Target, an acylphosphatase from a bacterium of the candidate phyla: MAMAKARAIVRITGEVQGVGFRNFTVRKARPLGLSGYVQNLRDGSVRAEIEGERDQIEKLLEILKTEGPGQIENLEVIWSDYLDEFTGFGIQM

Starting binder, a nanobody: QVQLQESGGGLVQAGGSLRLSCAASGNPFDLIVMGWYRQAPGKEREFVAAISNSGYTKYADSVKGRFTISRDNAKNTVYLQMNSLKPEDTAVYYCASLGPRYWGQGTQVTVSS

Residues are numbered sequentially along each chain, not by an antibody scheme. All structures and binding effects here came from computation rather than measurement.

The site covered a patch of the target's strands and the loop from Asp81 to Glu85. The binder's CDR1 lay against Arg7, Ile9 and Arg11, its CDR2 met Glu49 and the stretch from Leu83 to Glu85, and its CDR3 ran alongside Ile78 to Asp81.

## Trial 1: Y56R

The binder's Tyr56, in CDR2, rested against the target's Leu83, Asp84 and Glu85 and hydrogen-bonded to the Asp84 backbone. Y56R was predicted to reduce binding sharply and was dropped. No reliable pose emerged. Arginine might seem suited to an acidic loop, but its charge probably could not replace a flat ring's packing.

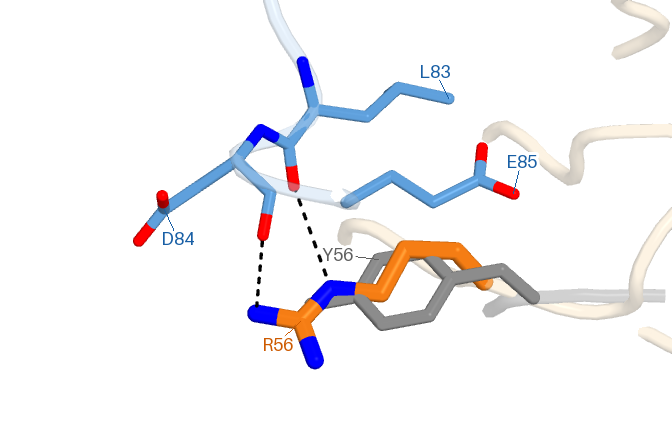
Y56R beside the target's Leu83, Asp84 and Glu85, with the old side chain gray, the new one orange and target residues blue. Each close-up shows one of several predicted models, with close polar atoms joined by dashes; a bond that most other predictions lack is treated as absent in the text.

## Trial 2: K58H

Lys58, also in CDR2, leaned on the target's Leu83. Here K58H lowered predicted binding, so lysine stayed. Histidine kept no consistent contact with the target, perhaps because it lacks the reach of lysine's long, flexible chain.

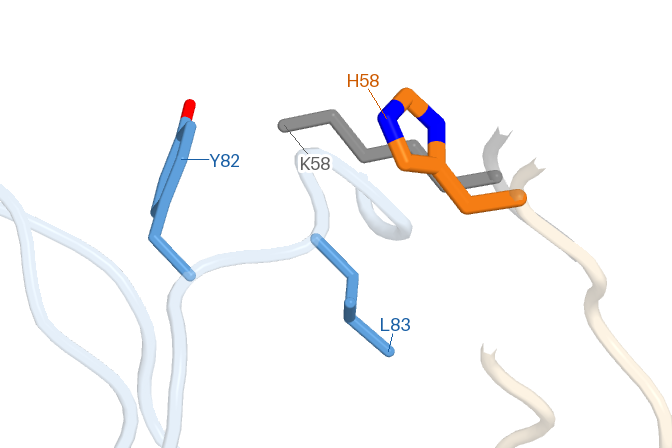
K58H near the target's Tyr82 and Leu83.

## Trial 3: L98V

In CDR3, the backbone of Leu98 hydrogen-bonded to the target's Ser80. L98V left the modelled hold much looser and was discarded. Valine lay against Asp81 and the Ser80 bond disappeared, although the binder's Tyr37 gained a hydrogen bond to Asp81, and Tyr56 one to the Leu83 backbone. Branching so close to the main chain may have strained the loop.

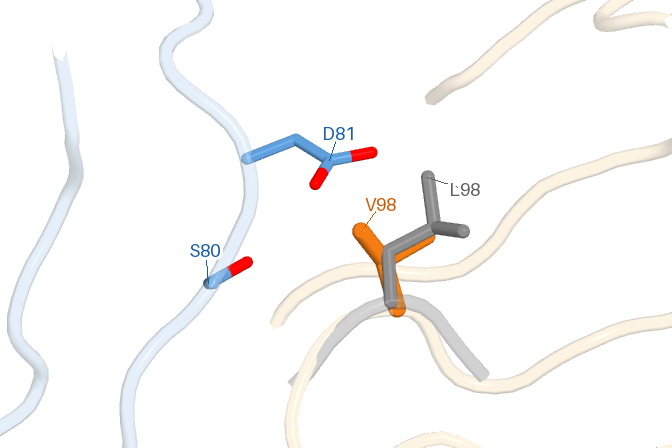
L98V with the target's Ser80 and Asp81.

## Trial 4: N53W

Asn53, in CDR2, made a hydrogen bond to the target's Glu49. The expected effect of N53W on affinity was beneficial, and this became the best design so far. Tryptophan gave up that bond and only grazed Arg47. The contacts did not explain the gain, though they suggested the Glu49 bond was dispensable.

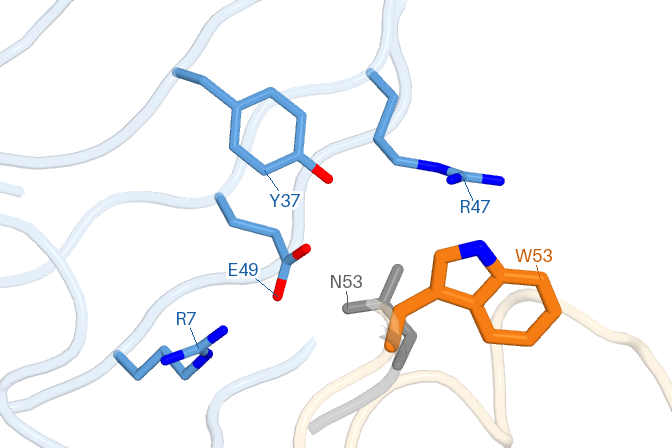
N53W among the target's Arg7, Tyr37, Arg47 and Glu49.

## Trial 5: G99N

Gly99, in CDR3, lightly brushed the target's Ile9, Ile78, Trp79 and Ser80. For G99N the prediction was a large drop in binding, and glycine was retained. The variant had no dependable pose. With the loop passing so near the target strand, there was probably too little room for asparagine.

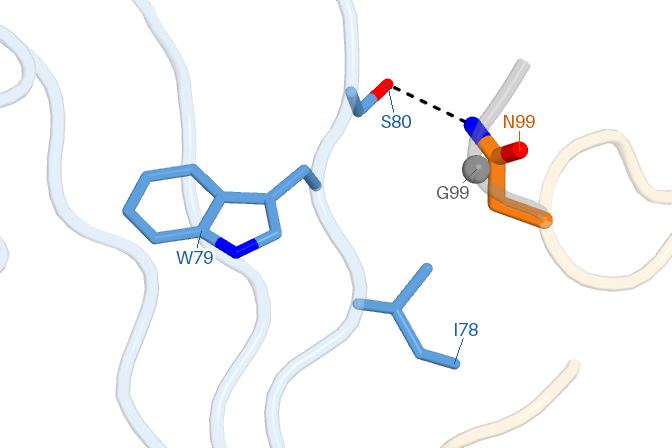
G99N next to the target's Ile78, Trp79 and Ser80.

## Trial 6: D30T/S52Y/G99E

The binder's Asp30 just reached the target's Ile78, Ser52 hydrogen-bonded to Glu85, and Gly99 skimmed the strand around Trp79. Together the substitutions lowered computed binding greatly and were set aside. Again the binder could not be placed with confidence. Crowding at 99 or at 52 was plausible, but neither was isolated.

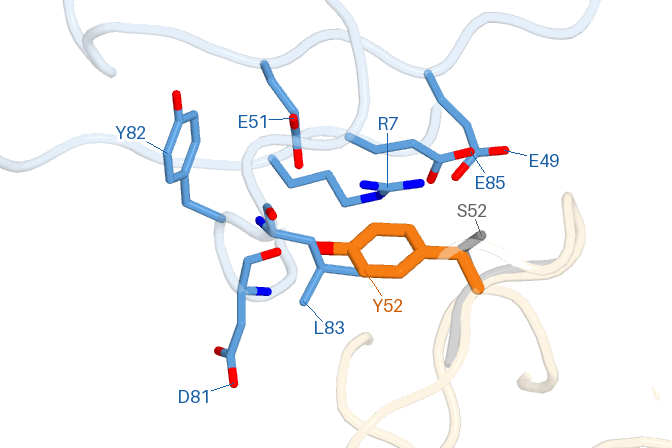
S52Y, with the variant laid onto the earlier design's pose, near the target's Arg7, Glu49, Leu83 and Glu85.

## Trial 7: D30E/L98G/P100H

Asp30 had slight contact with the target's Ile78, Pro100 sat against the same residue, and the Leu98 backbone bonded to Ser80. D30E/L98G/P100H tightened the predicted hold, and all three passed into the best design so far.

The longer Glu30 settled against Ile78, Gly98 lay lightly along Trp79 to Asp81, and His100 hydrogen-bonded to Asp81. So did the binder's framework Tyr37, while Arg101 lost its salt bridge to that aspartate. The binder's Ile32 also gained packing with Arg47, and Val33 with Ile9. CDR3 seemed to have reseated around Asp81, but no single substitution could be credited.

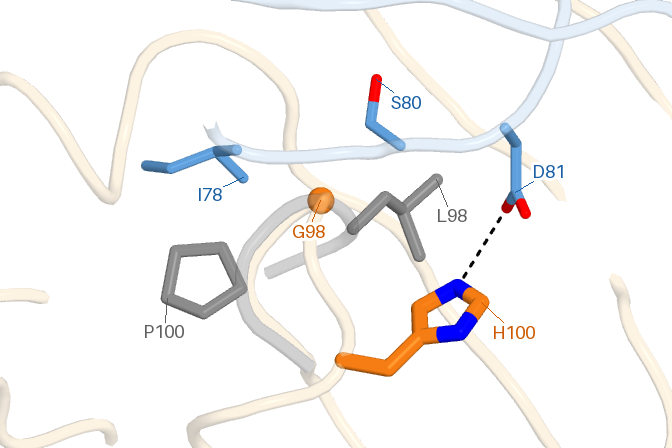
L98G and P100H with the target's Ile78, Ser80 and Asp81.

## Trial 8: I32P/Y56F/G99N

The binder's Ile32 contacted the target's Ile9 and Arg47, Tyr56 lay along Leu83 to Glu85, and Gly99 brushed Ile78 to Ser80. The expected effect on affinity was strongly detrimental, and none was kept.

Pro32 held only Ile9, Phe56 lost Asp84, and Asn99 slipped off Ile78. The binder's Val33 traded Ile9 for Leu83, while Phe29 lost a contact with Glu76 and Lys58 a hydrogen bond to the Tyr82 backbone. G99N was the likeliest cause, given trial 5, though the others may have contributed.

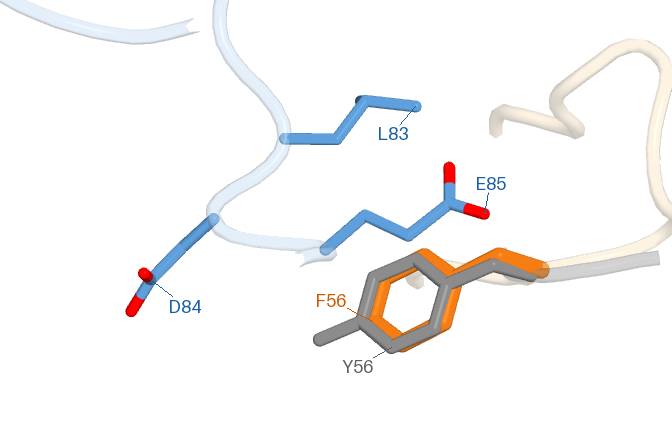
Y56F against the target's Leu83, Asp84 and Glu85.

## Trial 9: F29I/G98D/G99R

Phe29, in CDR1, spread across the target's Ile9, Val10, Arg11, Glu76 and Ile78, while Gly98 and Gly99 skirted Ile78 to Asp81. This set was predicted to reduce binding heavily and went no further.

Ile29 kept the same partners, Asp98 moved against Ile78, and Arg99 merely grazed Asp81. The binder's Asn27 gained a hydrogen bond to Glu76, but Glu30 came close to that like charge. Charged side chains replacing both glycines may have displaced CDR3.

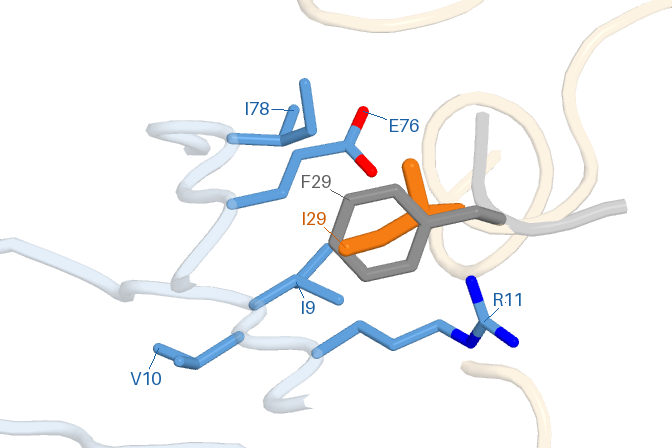
F29I over the target's Ile9, Val10, Arg11, Glu76 and Ile78.

## Trial 10: G99S

Gly99 still made only glancing contact with the target's Ile78, Trp79 and Ser80. Here G99S kept modelled binding about steady and was not adopted. Serine touched the same residues just as lightly. The binder's Gly98 gained backbone hydrogen bonds to Ser80 and the Asp81 main chain, and His100 packed against Asp81, while Val33 lost Ile9. Serine was apparently small enough to fit.

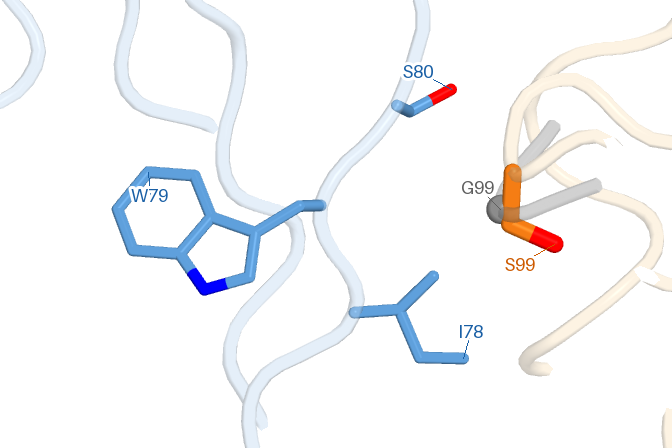
G99S alongside the target's Ile78, Trp79 and Ser80.

## Trial 11: E30N/Y56M/G98T

The binder's Glu30 rested on the target's Ile78, Tyr56 covered Leu83 to Glu85, and Gly98 skimmed Trp79 to Asp81. The substitutions left the predicted hold far looser, and the best design so far stood.

Asn30 scarcely reached Ile78, Met56 kept only Glu85, and Thr98 shifted onto Ile78. The binder's Arg101 gained Ile78 and a salt bridge to Glu76, but Lys58 and His100 lost their hydrogen bonds and Val33 left Ile9. Either the missing ring at 56 or the branched residue at 98 could have been responsible.

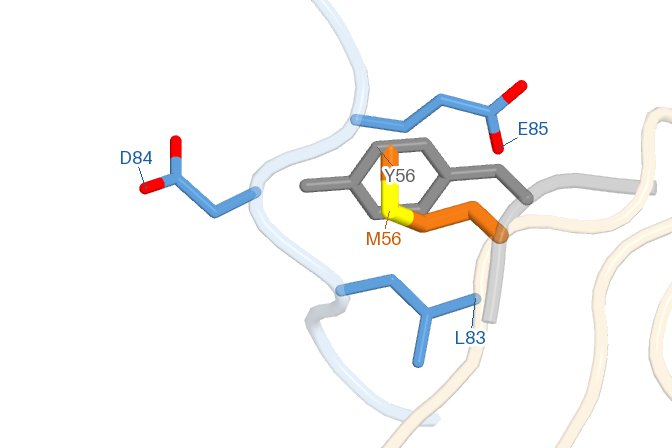
Y56M near the target's Leu83, Asp84 and Glu85.

## Trial 12: Y56F

Tyr56 lay on the target's Leu83, Asp84 and Glu85, with its hydrogen bond to the Asp84 backbone. Essentially no effect on affinity was expected from Y56F, and tyrosine stayed. Phenylalanine kept the packing without the bond. The ring therefore seemed to matter more than the hydroxyl, and Y56F was unlikely to have driven the loss in trial 8.

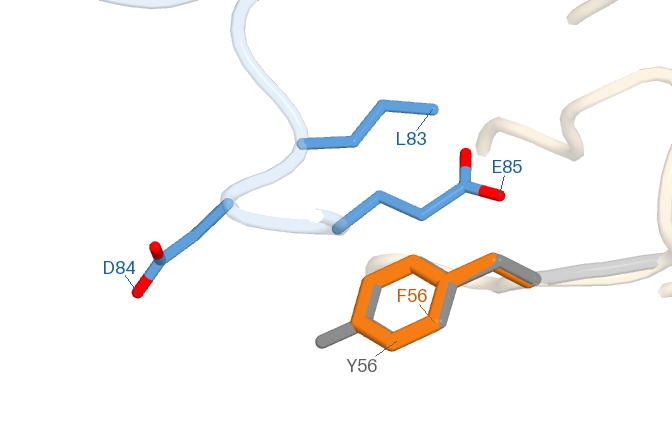
Y56F along the target's Leu83, Asp84 and Glu85.

## Trial 13: G99E

Gly99 lay just within reach of the target's Ile78, Trp79 and Ser80. The prediction for G99E was much weaker binding, and it was rejected. Glutamate pressed against Trp79 and Ser80 and even formed a salt bridge with the target's Arg54, while the binder's Val33 exchanged Ile9 for Ser80 and Leu83. Accommodating the longer side chain presumably cost more than the salt bridge returned.

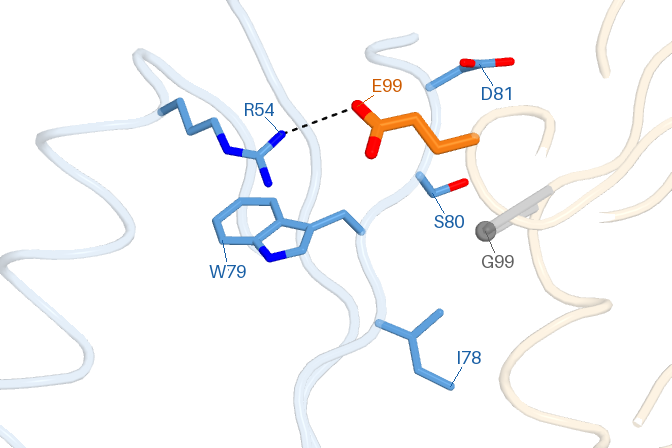
G99E with the target's Arg54 and Ile78 to Asp81.

## Trial 14: F29M/E30Y/S52H

The binder's Phe29 covered the patch around the target's Ile9 and Arg11, Glu30 met Ile78, and Ser52 bonded to Glu85. Here computed binding fell steeply, and the substitutions were abandoned.

The pose shifted. Met29 lost Val10 and Glu76, Tyr30 stayed on Ile78, and His52 turned to pack and hydrogen-bond with Glu49. The binder's Ser54 also lost Glu85, Ile32 lost Arg47, and Val33 lost Ile9. A larger residue at 52 may have levered CDR2 away from Glu85, though this was not tested alone.

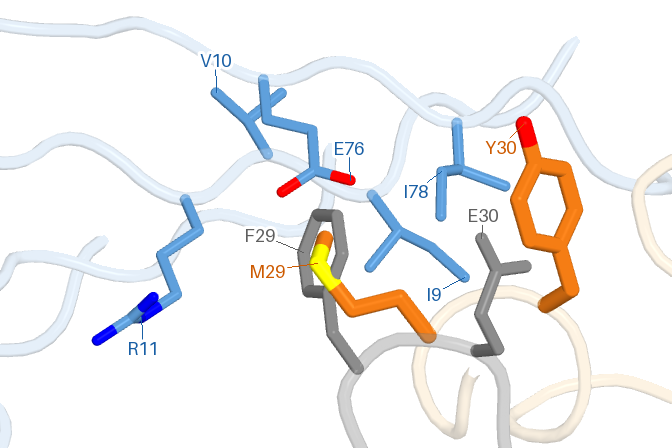
F29M and E30Y by the target's Ile9, Val10, Arg11, Glu76 and Ile78.

## Trial 15: F29S/S54D/Y56S

Phe29 and Tyr56 packed around the target's Ile9 and Leu83 respectively, and Ser54 hydrogen-bonded to Glu85. F29S/S54D/Y56S loosened the modelled hold drastically and was not carried forward. No convincing pose was found. The variant removed both rings and put a negative charge where Ser54 had faced Glu85, and any of these changes might have sufficed.

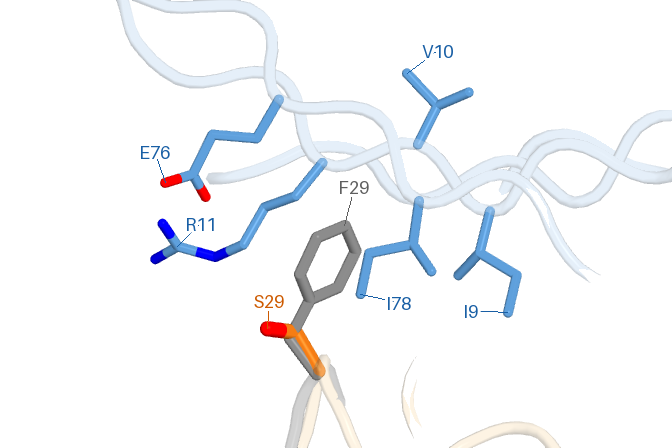
F29S, with the variant laid onto the earlier design's pose, near the target's Ile9, Val10, Arg11, Glu76 and Ile78.

## Trial 16: F29Y/I32L/G99S

The binder's Phe29 spanned the target's Ile9, Val10, Arg11, Glu76 and Ile78, Ile32 met Ile9 and Arg47, and Gly99 brushed Ile78 to Ser80. The expected effect on affinity was favorable, making this the best design so far.

Tyr29 now lay against Ile9, Arg11 and Arg47, a suitable setting for a ring that can stack with arginine. Leu32 and Ser99 kept their predecessors' partners, Val33 traded Ile9 for Leu83, and Gly98 made the backbone bonds seen in trial 10. Since G99S alone had been neutral, the gain probably involved the CDR1 substitutions, singly or in combination.

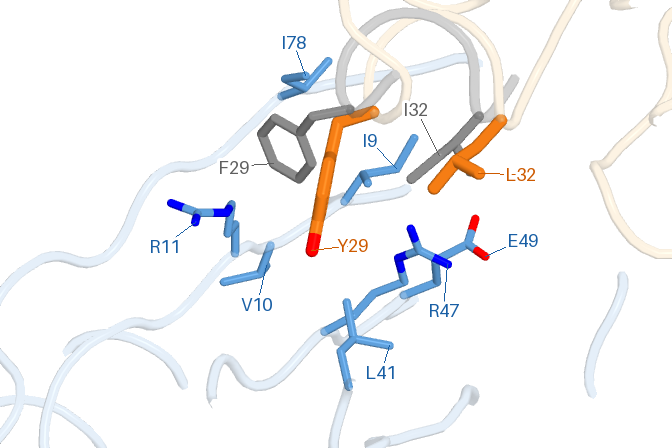
F29Y and I32L with target residues including Ile9, Arg11, Leu41 and Arg47.

## Trial 17: Y29F/V33G/S99G

Tyr29 sat against the target's Ile9, Arg11 and Arg47, Val33 bridged Arg7 and Leu83, and Ser99 skimmed Ile78 to Ser80. These substitutions were predicted to reduce binding severely and were not kept.

The binder moved, bringing Phe29 onto Lys65, Gly33 near Val77 and Trp79, and Gly99 near Arg54, Glu58 and Trp79. Its Lys58 lost the bond to Tyr82, Gly98 its main-chain bond to Asp81, and His100 its packing there. Because Phe29 and Gly99 had supported the earlier pose, V33G was the main suspect, though it was not isolated.

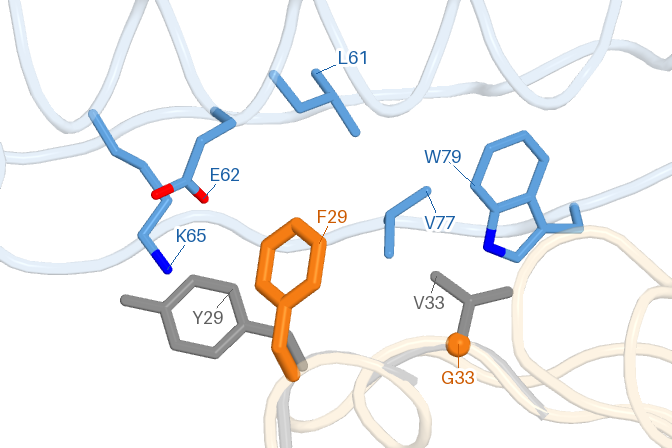
Y29F and V33G, with the old binder laid onto the new pose, near the target's Leu61, Glu62, Lys65, Val77 and Trp79.

## The resulting design

The best design overall came from trial 16 and carried F29Y/D30E/I32L/N53W/L98G/G99S/P100H. It was predicted to bind far better than the start, with a confidently modelled interface.

Its sequence: QVQLQESGGGLVQAGGSLRLSCAASGNPYELLVMGWYRQAPGKEREFVAAISWSGYTKYADSVKGRFTISRDNAKNTVYLQMNSLKPEDTAVYYCASGSHRYWGQGTQVTVSS

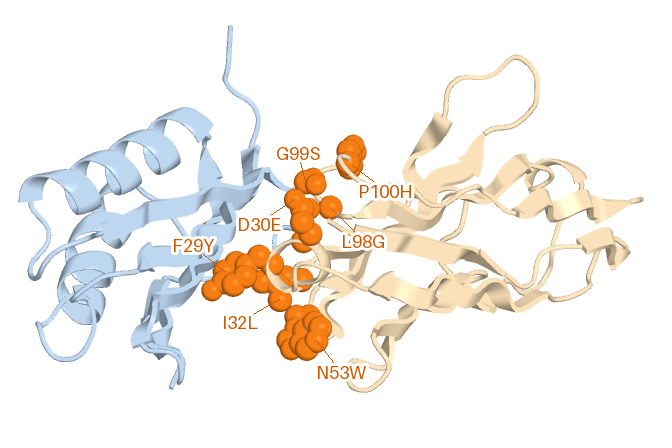
The whole final complex, with the target pale blue, the binder pale orange and side chains that differ from the start as orange spheres.

## What this target wants

On the strands, the predictions favored hydrophobic packing from CDR1: Tyr29 and Leu32 over the target's Ile9 and Arg47, and Val33 between Arg7 and Leu83, with the stem of Glu30 against Ile78.

Along the acidic loop, they favored an aromatic ring at binder position 56, tyrosine or phenylalanine, and the long Lys58 reaching Tyr82 and Leu83. Small hydroxyl side chains at 52 and 54 bonded to the target's Glu85, although neither was varied alone. Tryptophan at 53 helped for reasons that remained unclear.

In CDR3, they favored a close backbone approach to the target's Ser80 and Asp81, with glycine at 98, glycine or serine at 99, and His100 joining the framework Tyr37 in bonding to Asp81.

The predictions argued against anything larger than serine at 99, valine and perhaps other branching near the backbone at 98, losing the ring at 56, and replacing Lys58 with histidine. Less certainly, they discouraged bulk at 52 and stripping the side chain from 33. New salt bridges did not rescue variants that disturbed this fit.